Nanobody Design Against a Greasy Helix-and-Loop Site on an Archaeal UspA Domain

The site considered here poses a mixed chemical problem. Much of it is hydrophobic: helix residues L57, M58, V61 and L62 of the target lie near loop residues L45, F46, L49 and P50. Charge sits close by, with acidic E65 on a helix and basic K116 in a loop. A binder must therefore cover greasy side chains while giving polar and charged groups suitable partners. The target is a UspA domain-containing protein from Euryarchaeota, and the binder is a nanobody, a single antibody domain that makes contact mainly through three loops, CDR1 to CDR3.

All structures and outcomes below are computed; statements about binding are model predictions, not experimental findings.

Target sequence: MRLFNNILVAIDGSDAGERAFLRAVEEARVWDARLHIICVVETGLFSSLPADNTVELMYGVLGREGQESLDKAKLAAAAKGVSSSTHMKQGHAGSEIVALAEQERADLIVVGSHGKSKTDRILIGSVSTFVITHSRVTTMVVRS

Starting nanobody sequence: EVQLVESGGGLVQAGGSLRLSCVASGITLSTFLTAWYRQPPGNERDWVATIIRSTPLYADSVKGRFTVSRDNAKNTLYLQMNSLEPEDTATYYCWDLSEKIWGQGTLVTVSS

Co-folded model of the target and the binder:
């Protein structure tokens, strides 16, 4: 019996996100599941700057870097025999993850325990907490 | 105490060069996003240059003349300003994402 057919993993460039990605690839291999890889460019990062057109340029850079991370992740998954779809979103990370899981009918969500700002602590980050509390989908929180 | 301190401003002739420094204390400068802005006399603060991760971005008015860089070992952001023009006269400020704070500024005056 396959427990999972459609797995969604979130990546953010952190070590915790990388570990979550590697775990999701292994789960997709074991269950012969589809893998969806999401990267979210969070809005509001530049709220303390003077309003001008430069914010749009900065989000453009973040979007390109996020796309590069997704491209590398897709290749890494393929190297392990796992086909995947990549998704770039802009918004609140937890909300976008939950929304994509519903849209793609994911039956497993894989996230890291914390994001970029808390690499040295064993905590459950705000994104992981949001996903657990706002989604009925089985969620795996990958710890360090 | 957490702060950013700009230095390197002064009076310079048109066509000259200056290098501005922004030294962080009490925090580590973000490896993600750091920026330079400037405020000309009697005007609003304008964007000059940003490093986002490792990618530099420049305002059109300074592209090719200014170079932004960061030295993580010295916890310092730099702005190399070449081919200075009187229109570059302003107080220059740095900004860092980690604490979302501004420095106090350093004045650059470019005489013709």
């Amino acid at each position: 019996m396959r427990l999972f057919n459609n797995i969604l993993v979130a990546i953010d460039g952190s070590d915790a996100g990388e570990r979550a990605f590697l775990r999701a690839v292994e789960e997709a291999r074991v269950w012969d599941a589809r893998l969806h890889i999401i990267c979210v460019v969070e809005t509001g990062l530049f709220s303390s700057l003077p309003a001008d057109n430069t914010v749009e340029l900065m989000y453009g850079v973040l979007g390109r870097e996020g796309q590069e991370s997704l491209d590398k992740a897709k290749l890494a998954a393929a190297a392990k025999g796992v086909s995947s779809s990549t998704h770039m979103k802009q918004g609140h990370a937890g909300s976008e993850i939950v929304a994509l899981a519903e849209q793609e009918r994911a039956d497993l969500i894989v996230v890291g325990s914390h994001g970029k700002s808390k690499t040295d602590r064993i905590l459950i980050g705000s994104v992981s907490t949001f996903v657990i509390t706002h989604s009925r989908v089985t969620t795996m929180v990958v710890r360090s | 105490e957490v702060q950013l301190v700009e230095s390197g401003g002064g009076l310079v002739q048109a066509g000259g060069s200056l290098r501005l420094s922004c030294v962080a204390s009490g925090i580590t400068l973000s490896t993600f996003l750091t920026a330079w802005y400037r405020q000309p006399p009697g005007n609003e603060r304008d964007w000059v240059a940003t490093i986002i991760r490792s990618t530099p971005l420049y305002a059109d008015s300074v592209k090719g003349r200014f170079t932004v860089s960061r030295d993580n070992a010295k916890n310092t952001l730099y702005l190399q300003m070449n081919s200075l023009e009187p229109e570059d006269t302003a107080t220059y400020y740095c900004w860092d994402l980690s604490e979302k704070i501004w420095g106090q500024g350093t004045l650059v005056t470019v005489s013709s």

Residues are numbered sequentially along each chain, not by an antibody scheme. In the starting design, the binder's F32 and L33 (CDR1) cover target residues L45, F46 and L62. T50, I52, T55 and L57 (CDR2) line the helix residues M58, V61 and L62, while R53 forms a salt bridge with E65 but also lies near the like-charged K116. W95 (CDR3) rests on L49. Framework residues Y37, W47 and W102 cover L49, P50, T54 and L57. Each design below is compared with the incumbent, the best design so far.

1. F32->L, in CDR1, ranks about level with the starting design, which remains the incumbent. The original phenylalanine touches the target's L45 and L62; the leucine keeps only L62. Elsewhere, the binder's W95 gains contact with F46 and a hydrogen bond to S48. Leucine is still hydrophobic, and the contacts gained by W95 may offset the lost aromatic surface.

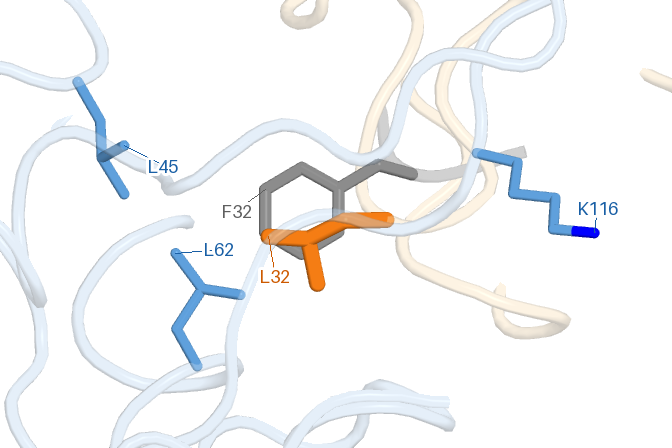
Close-up of F32->L near target residues L45, L62 and K116, with the old side chain in gray, the new one in orange and the target's residues in blue. These views use one predicted model apiece and draw its polar contacts as dashes; the description keeps to bonds found in a majority of the models.

2. T50->V, in CDR2, is expected to hurt binding, so T50 stays. The threonine sits against M58 on the target helix, whereas the model finds no reliable placement for the valine. The two side chains are similar in size, but valine lacks the hydroxyl group. That loss of polarity may matter, although the listed contacts show no hydrogen bond that would prove it.

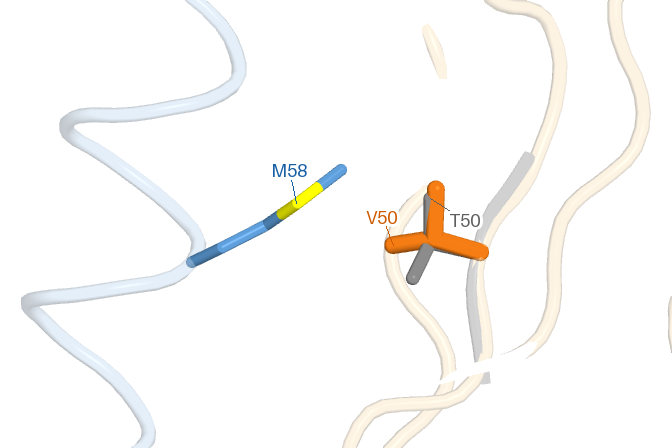
Close-up of T50->V near target residue M58, with the variant laid onto the earlier design's pose.

3. I52->D/W95->Y, one replacement in CDR2 and one in CDR3, is inferior to the incumbent by the score, and neither is kept. Before the change, I52 covers M58 and L62, and W95 rests on L49. Neither new side chain is placed with confidence. An acidic group is a plausible misfit beside M58 and L62, with acidic E65 also near, but the pair does not reveal how much of the loss belongs to the tyrosine.

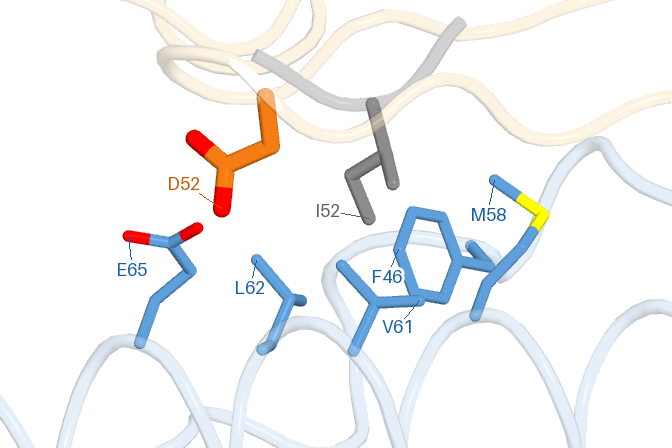
Close-up of I52->D near target residues F46, M58, V61, L62 and E65.

4. I52->W/R53->Y, two neighboring replacements in CDR2, ranks lower than the incumbent and is set aside. I52 again starts on M58 and L62, while R53 pairs with E65 and lies near K116. The model cannot settle either aromatic side chain. Tyrosine cannot replace arginine's positive charge opposite E65, and tryptophan is much larger than isoleucine; either difference could contribute, and the design does not separate them.

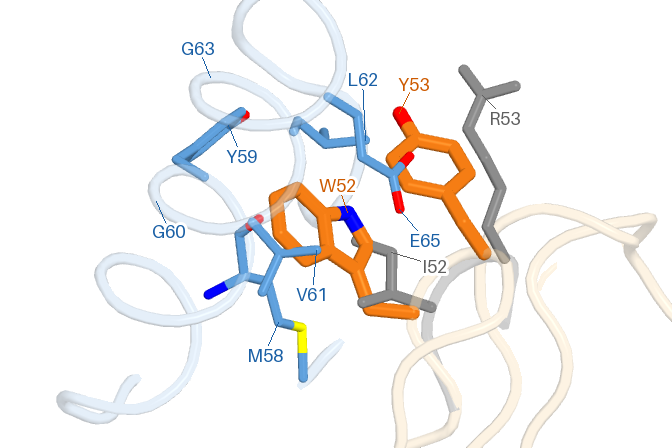
Close-up of I52->W/R53->Y near target residues M58, V61, L62 and E65, with the variant laid onto the earlier design's pose.

5. L33->E, in CDR1, gives a weaker modelled interaction, and the incumbent stands. L33 lies against F46, an aromatic residue in a target loop. The glutamate that replaces it has no dependable position in the model. The likely reason is polarity: a charged carboxylate gains little from a greasy neighbor that the leucine suits well.

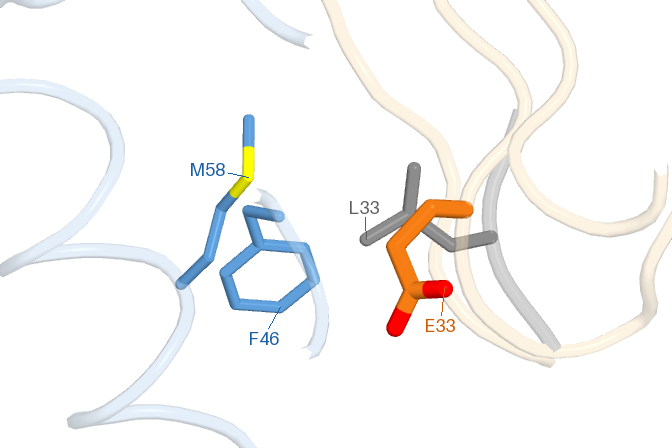
Close-up of L33->E near target residues F46 and M58, with the variant laid onto the earlier design's pose.

6. L33->I, at the same CDR1 position, is expected to be a stronger binder than the incumbent, and it is carried forward. The leucine touches F46 alone; the isoleucine touches both F46 and L62. Other contacts appear too: W95 reaches F46 and hydrogen-bonds to S48, and the side chain of K100 hydrogen-bonds to the backbone of G44. Isoleucine is as hydrophobic as the site seems to require, and its different branching may let it serve both target residues.

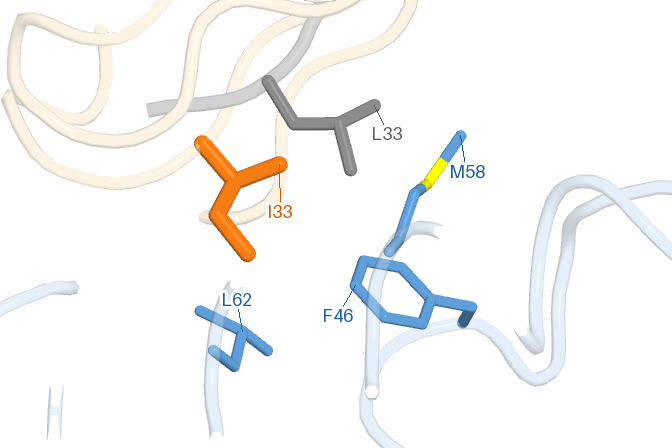
Close-up of L33->I near target residues F46, M58 and L62.

7. K100->T, in CDR3, makes the modelled interaction weaker than in the incumbent, so the lysine is retained. K100 lies along L45 and hydrogen-bonds through its side chain to the backbone of G44. The threonine has only marginal contact with L45 and S48. It is shorter, which probably explains why it cannot replace the lysine's reach.

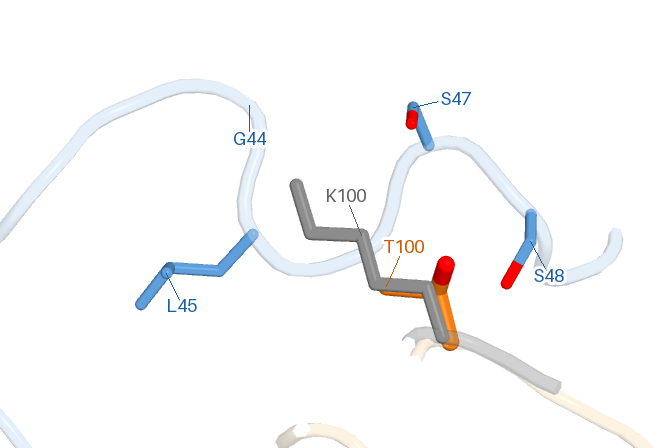
Close-up of K100->T near target residues G44, L45, S47 and S48.

8. L97->R, also in CDR3, ranks far lower than the incumbent and is not adopted. L97 rests against L45, a hydrophobic match. The arginine is longer and positively charged, and the model gives it no trustworthy placement. Putting charge where a greasy side chain met L45 is the probable difficulty.

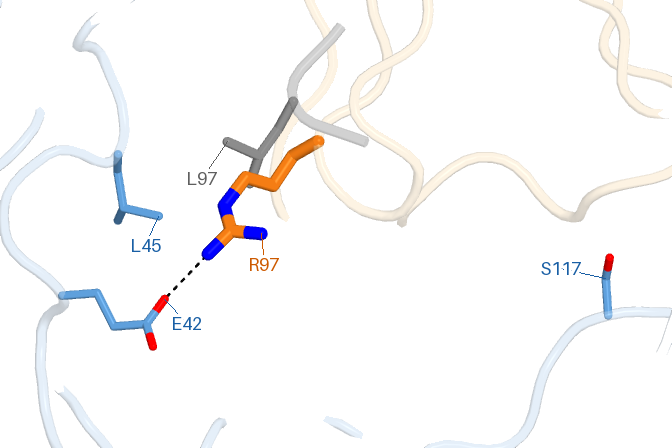
Close-up of L97->R near target residues E42, L45 and S117.

9. F32->V/T50->I, combining CDR1 and CDR2, is expected to hurt binding badly, and both original residues remain. In the incumbent, F32 contacts L62 and K116, while T50 contacts M58. Both replacements lack a confident position. Valine offers much less surface than phenylalanine, and isoleucine removes threonine's hydroxyl, but the result cannot be divided between them.

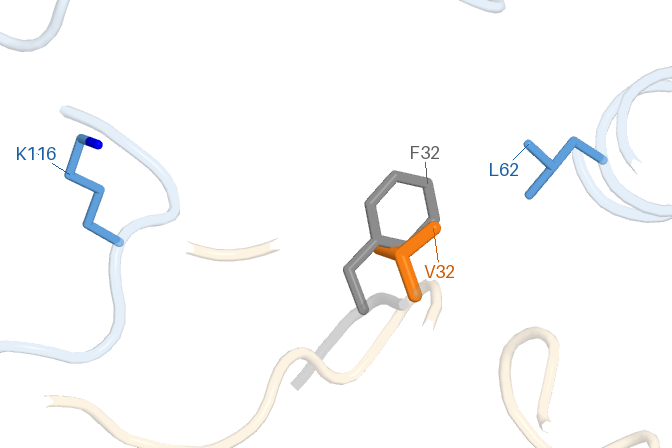
Close-up of F32->V near target residues L62 and K116.

10. I33->W, in CDR1, is far inferior to the incumbent by the score; I33 stays in place. The isoleucine already meets F46 and L62, and the tryptophan has no clear placement against either. Since both side chains are largely hydrophobic, size is the more likely problem: the large aromatic ring system may not fit where isoleucine does.

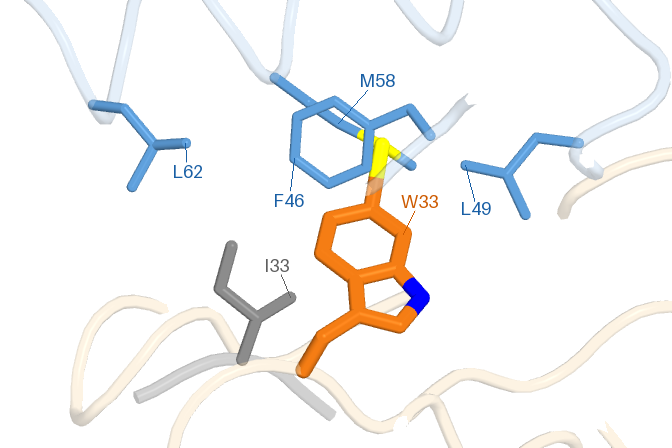
Close-up of I33->W near target residues F46, L49, M58 and L62.

11. S98->F, in CDR3, is predicted to be a much weaker binder than the incumbent and is dropped. S98 makes no lasting contact with the target, so no known interaction is being removed. The phenylalanine is not confidently placed either. The contacts leave the size of the drop unexplained; the added bulk may disturb the surroundings, but that is only a possibility.

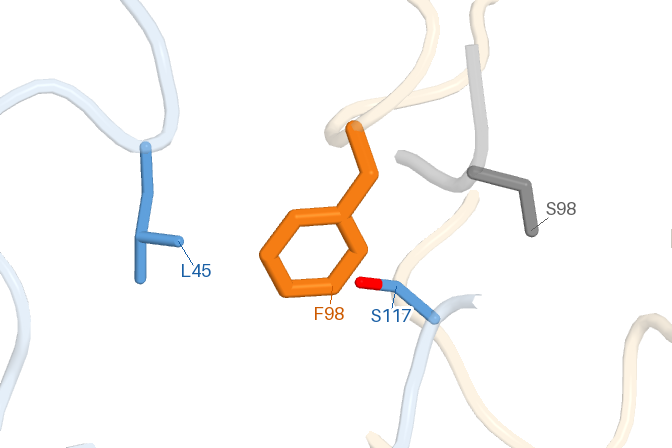
Close-up of S98->F near target residues L45 and S117, with the variant laid onto the earlier design's pose.

12. I52->K, in CDR2, brings a large predicted loss, leaving the incumbent unchanged. Here I52 touches M58, V61 and L62, three hydrophobic residues on the target. The lysine has no well-defined position among them. With only this residue altered, the comparison is direct: a positive charge appears poorly suited to this greasy helix surface, even with acidic E65 nearby.

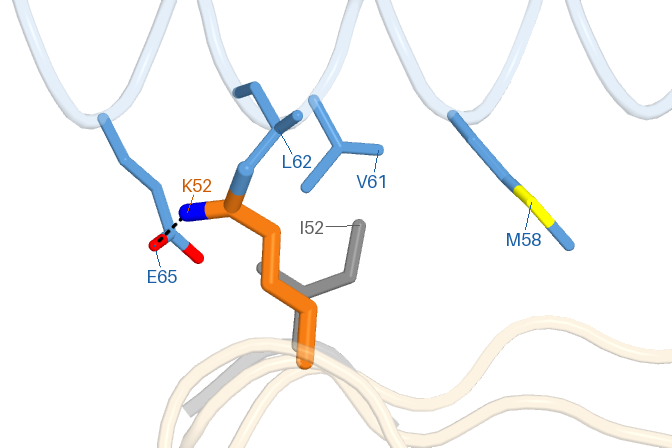
Close-up of I52->K near target residues M58, V61, L62 and E65.

13. I33->P/I52->V, spanning CDR1 and CDR2, ranks far below the incumbent, which is kept. I33 starts on F46 and L62, and I52 on M58, V61 and L62. Neither substitute has a reliable pose. Valine is hydrophobic but smaller than isoleucine, while proline is rigid and may alter the loop. The paired result does not say which change matters more.

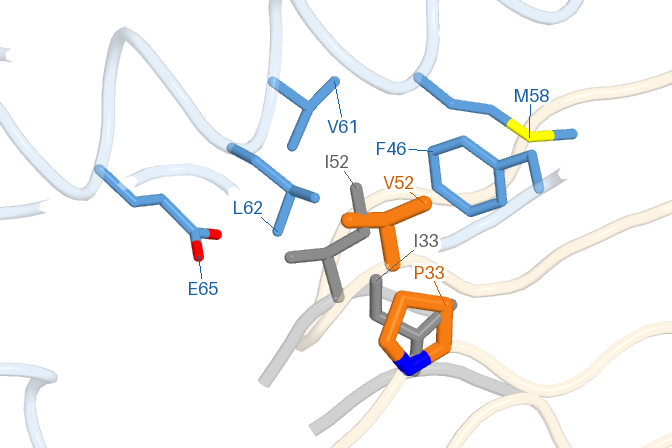
Close-up of I33->P/I52->V near target residues F46, M58, V61, L62 and E65.

14. I33->L/L97->V, pairing CDR1 with CDR3, scores about the same as the incumbent and is not carried forward. L33 keeps F46 but loses L62, while V97 still rests on L45. The hydrogen bond from the side chain of W102 to the backbone of S48 disappears. All the exchanged residues are hydrophobic, which may be why much of the packing survives; the two effects cannot be told apart.

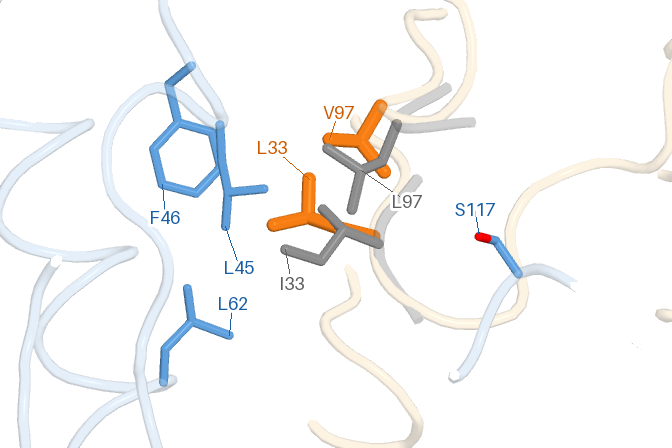
Close-up of I33->L/L97->V near target residues L45, F46, L62 and S117.

15. R53->N, in CDR2, is expected to help, and it becomes part of the new incumbent. The arginine forms a salt bridge with E65 and hydrogen-bonds through its side chain to the backbone of D12. The asparagine gives up both but hydrogen-bonds to E65. A neutral side chain also removes a positive charge from the neighborhood of K116, which may outweigh the lost salt bridge.

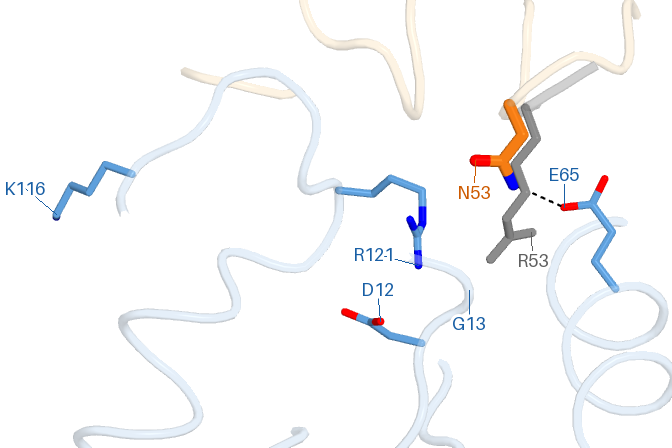
Close-up of R53->N near target residues D12, G13, E65, K116 and R121.

16. I33->L, now tested alone in the design that carries N53, is expected to be a far weaker binder, so I33 remains. The isoleucine's contacts with F46 and L62 give way to a leucine without a confident position. The two side chains have the same size and similar polarity, so simple chemistry does not account for such a large drop. Leucine held level when paired with V97 and R53, which suggests that its effect depends on the surrounding sequence.

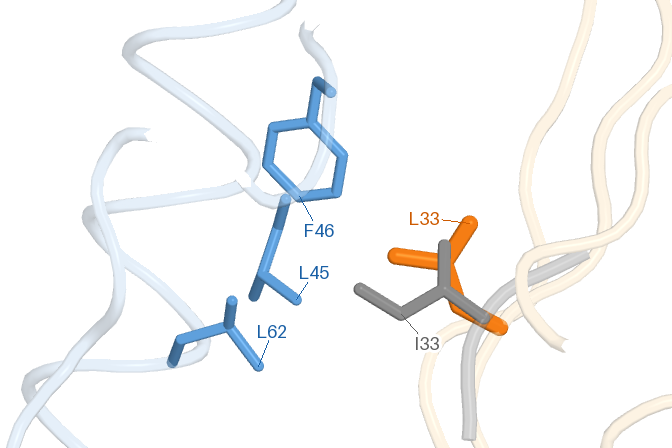
Close-up of I33->L near target residues L45, F46 and L62.

17. T34->N/L97->V, in CDR1 and CDR3, ranks higher than the incumbent, and both replacements are accepted. Residue 34 has no lasting target contact before or after. At position 97, leucine's packing on L45 shrinks to slight contact with L45 and S117. F32 regains L45, while the side chain of K100 loses its hydrogen bond to the backbone of G44. The smaller valine may leave room for F32 at L45, but the contacts do not settle the cause, and the gain cannot be assigned to either replacement.

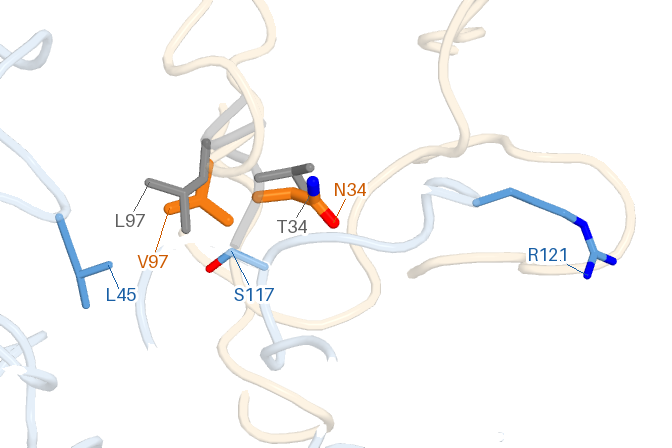
Close-up of T34->N/L97->V near target residues L45, S117 and R121.

This last design is the overall best, and it ranks far above the starting one. It carries L33->I, R53->N, T34->N and L97->V. The model has moderate confidence in its interface.

Final nanobody sequence: EVQLVESGGGLVQAGGSLRLSCVASGITLSTFINAWYRQPPGNERDWVATIINSTPLYADSVKGRFTVSRDNAKNTLYLQMNSLEPEDTATYYCWDVSEKIWGQGTLVTVSS

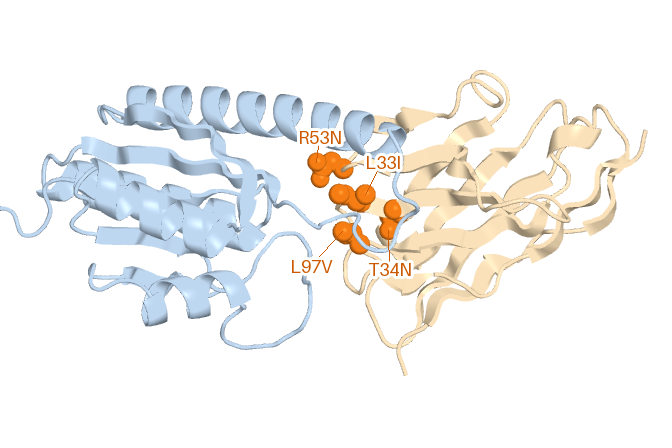
The whole final complex, with the target in pale blue, the binder in pale orange and the side chains that differ from the start as orange spheres.

What this target wants from a binder, as far as the predictions show, is a well-fitted hydrophobic surface with a few carefully placed polar groups. Binder positions 33 and 52 are central. Position 33 favors isoleucine, which meets F46 and L62; glutamate and tryptophan both lose there, and leucine is less dependable. Proline fails only in a pair, so its own effect is uncertain. Position 52 favors isoleucine against M58, V61 and L62. Lysine alone is strongly disfavored, while aspartate, tryptophan and valine appear only in losing pairs.

At position 32, a sizable hydrophobic side chain seems suitable: phenylalanine and leucine rank alike, and valine's poor result is shared with another replacement. Position 50 favors threonine against M58. Valine loses there on its own, and isoleucine loses as part of a pair.

The polar edge calls for restraint. Asparagine at position 53, which hydrogen-bonds to E65 and K116 in the final model, is favored over arginine. Lysine at position 100 is favored over threonine and still packs on L45 in the final design, even without its earlier bond to G44. Position 97 accepts a modest hydrophobic residue but not arginine, and position 98 favors a small serine over phenylalanine. The benefit of asparagine at position 34 remains unproven because it arrives together with valine 97.

W95 covers F46 and L49 and hydrogen-bonds to S48, but its only replacement is tested in a pair. Y37, W47, T55, L57 and W102 also contribute contacts and are never varied, so keeping them is a cautious choice, not a tested rule. Overall, the predictions favor matching the greasy surface closely, keeping charge out of its center, and avoiding added bulk at positions 33 and 98.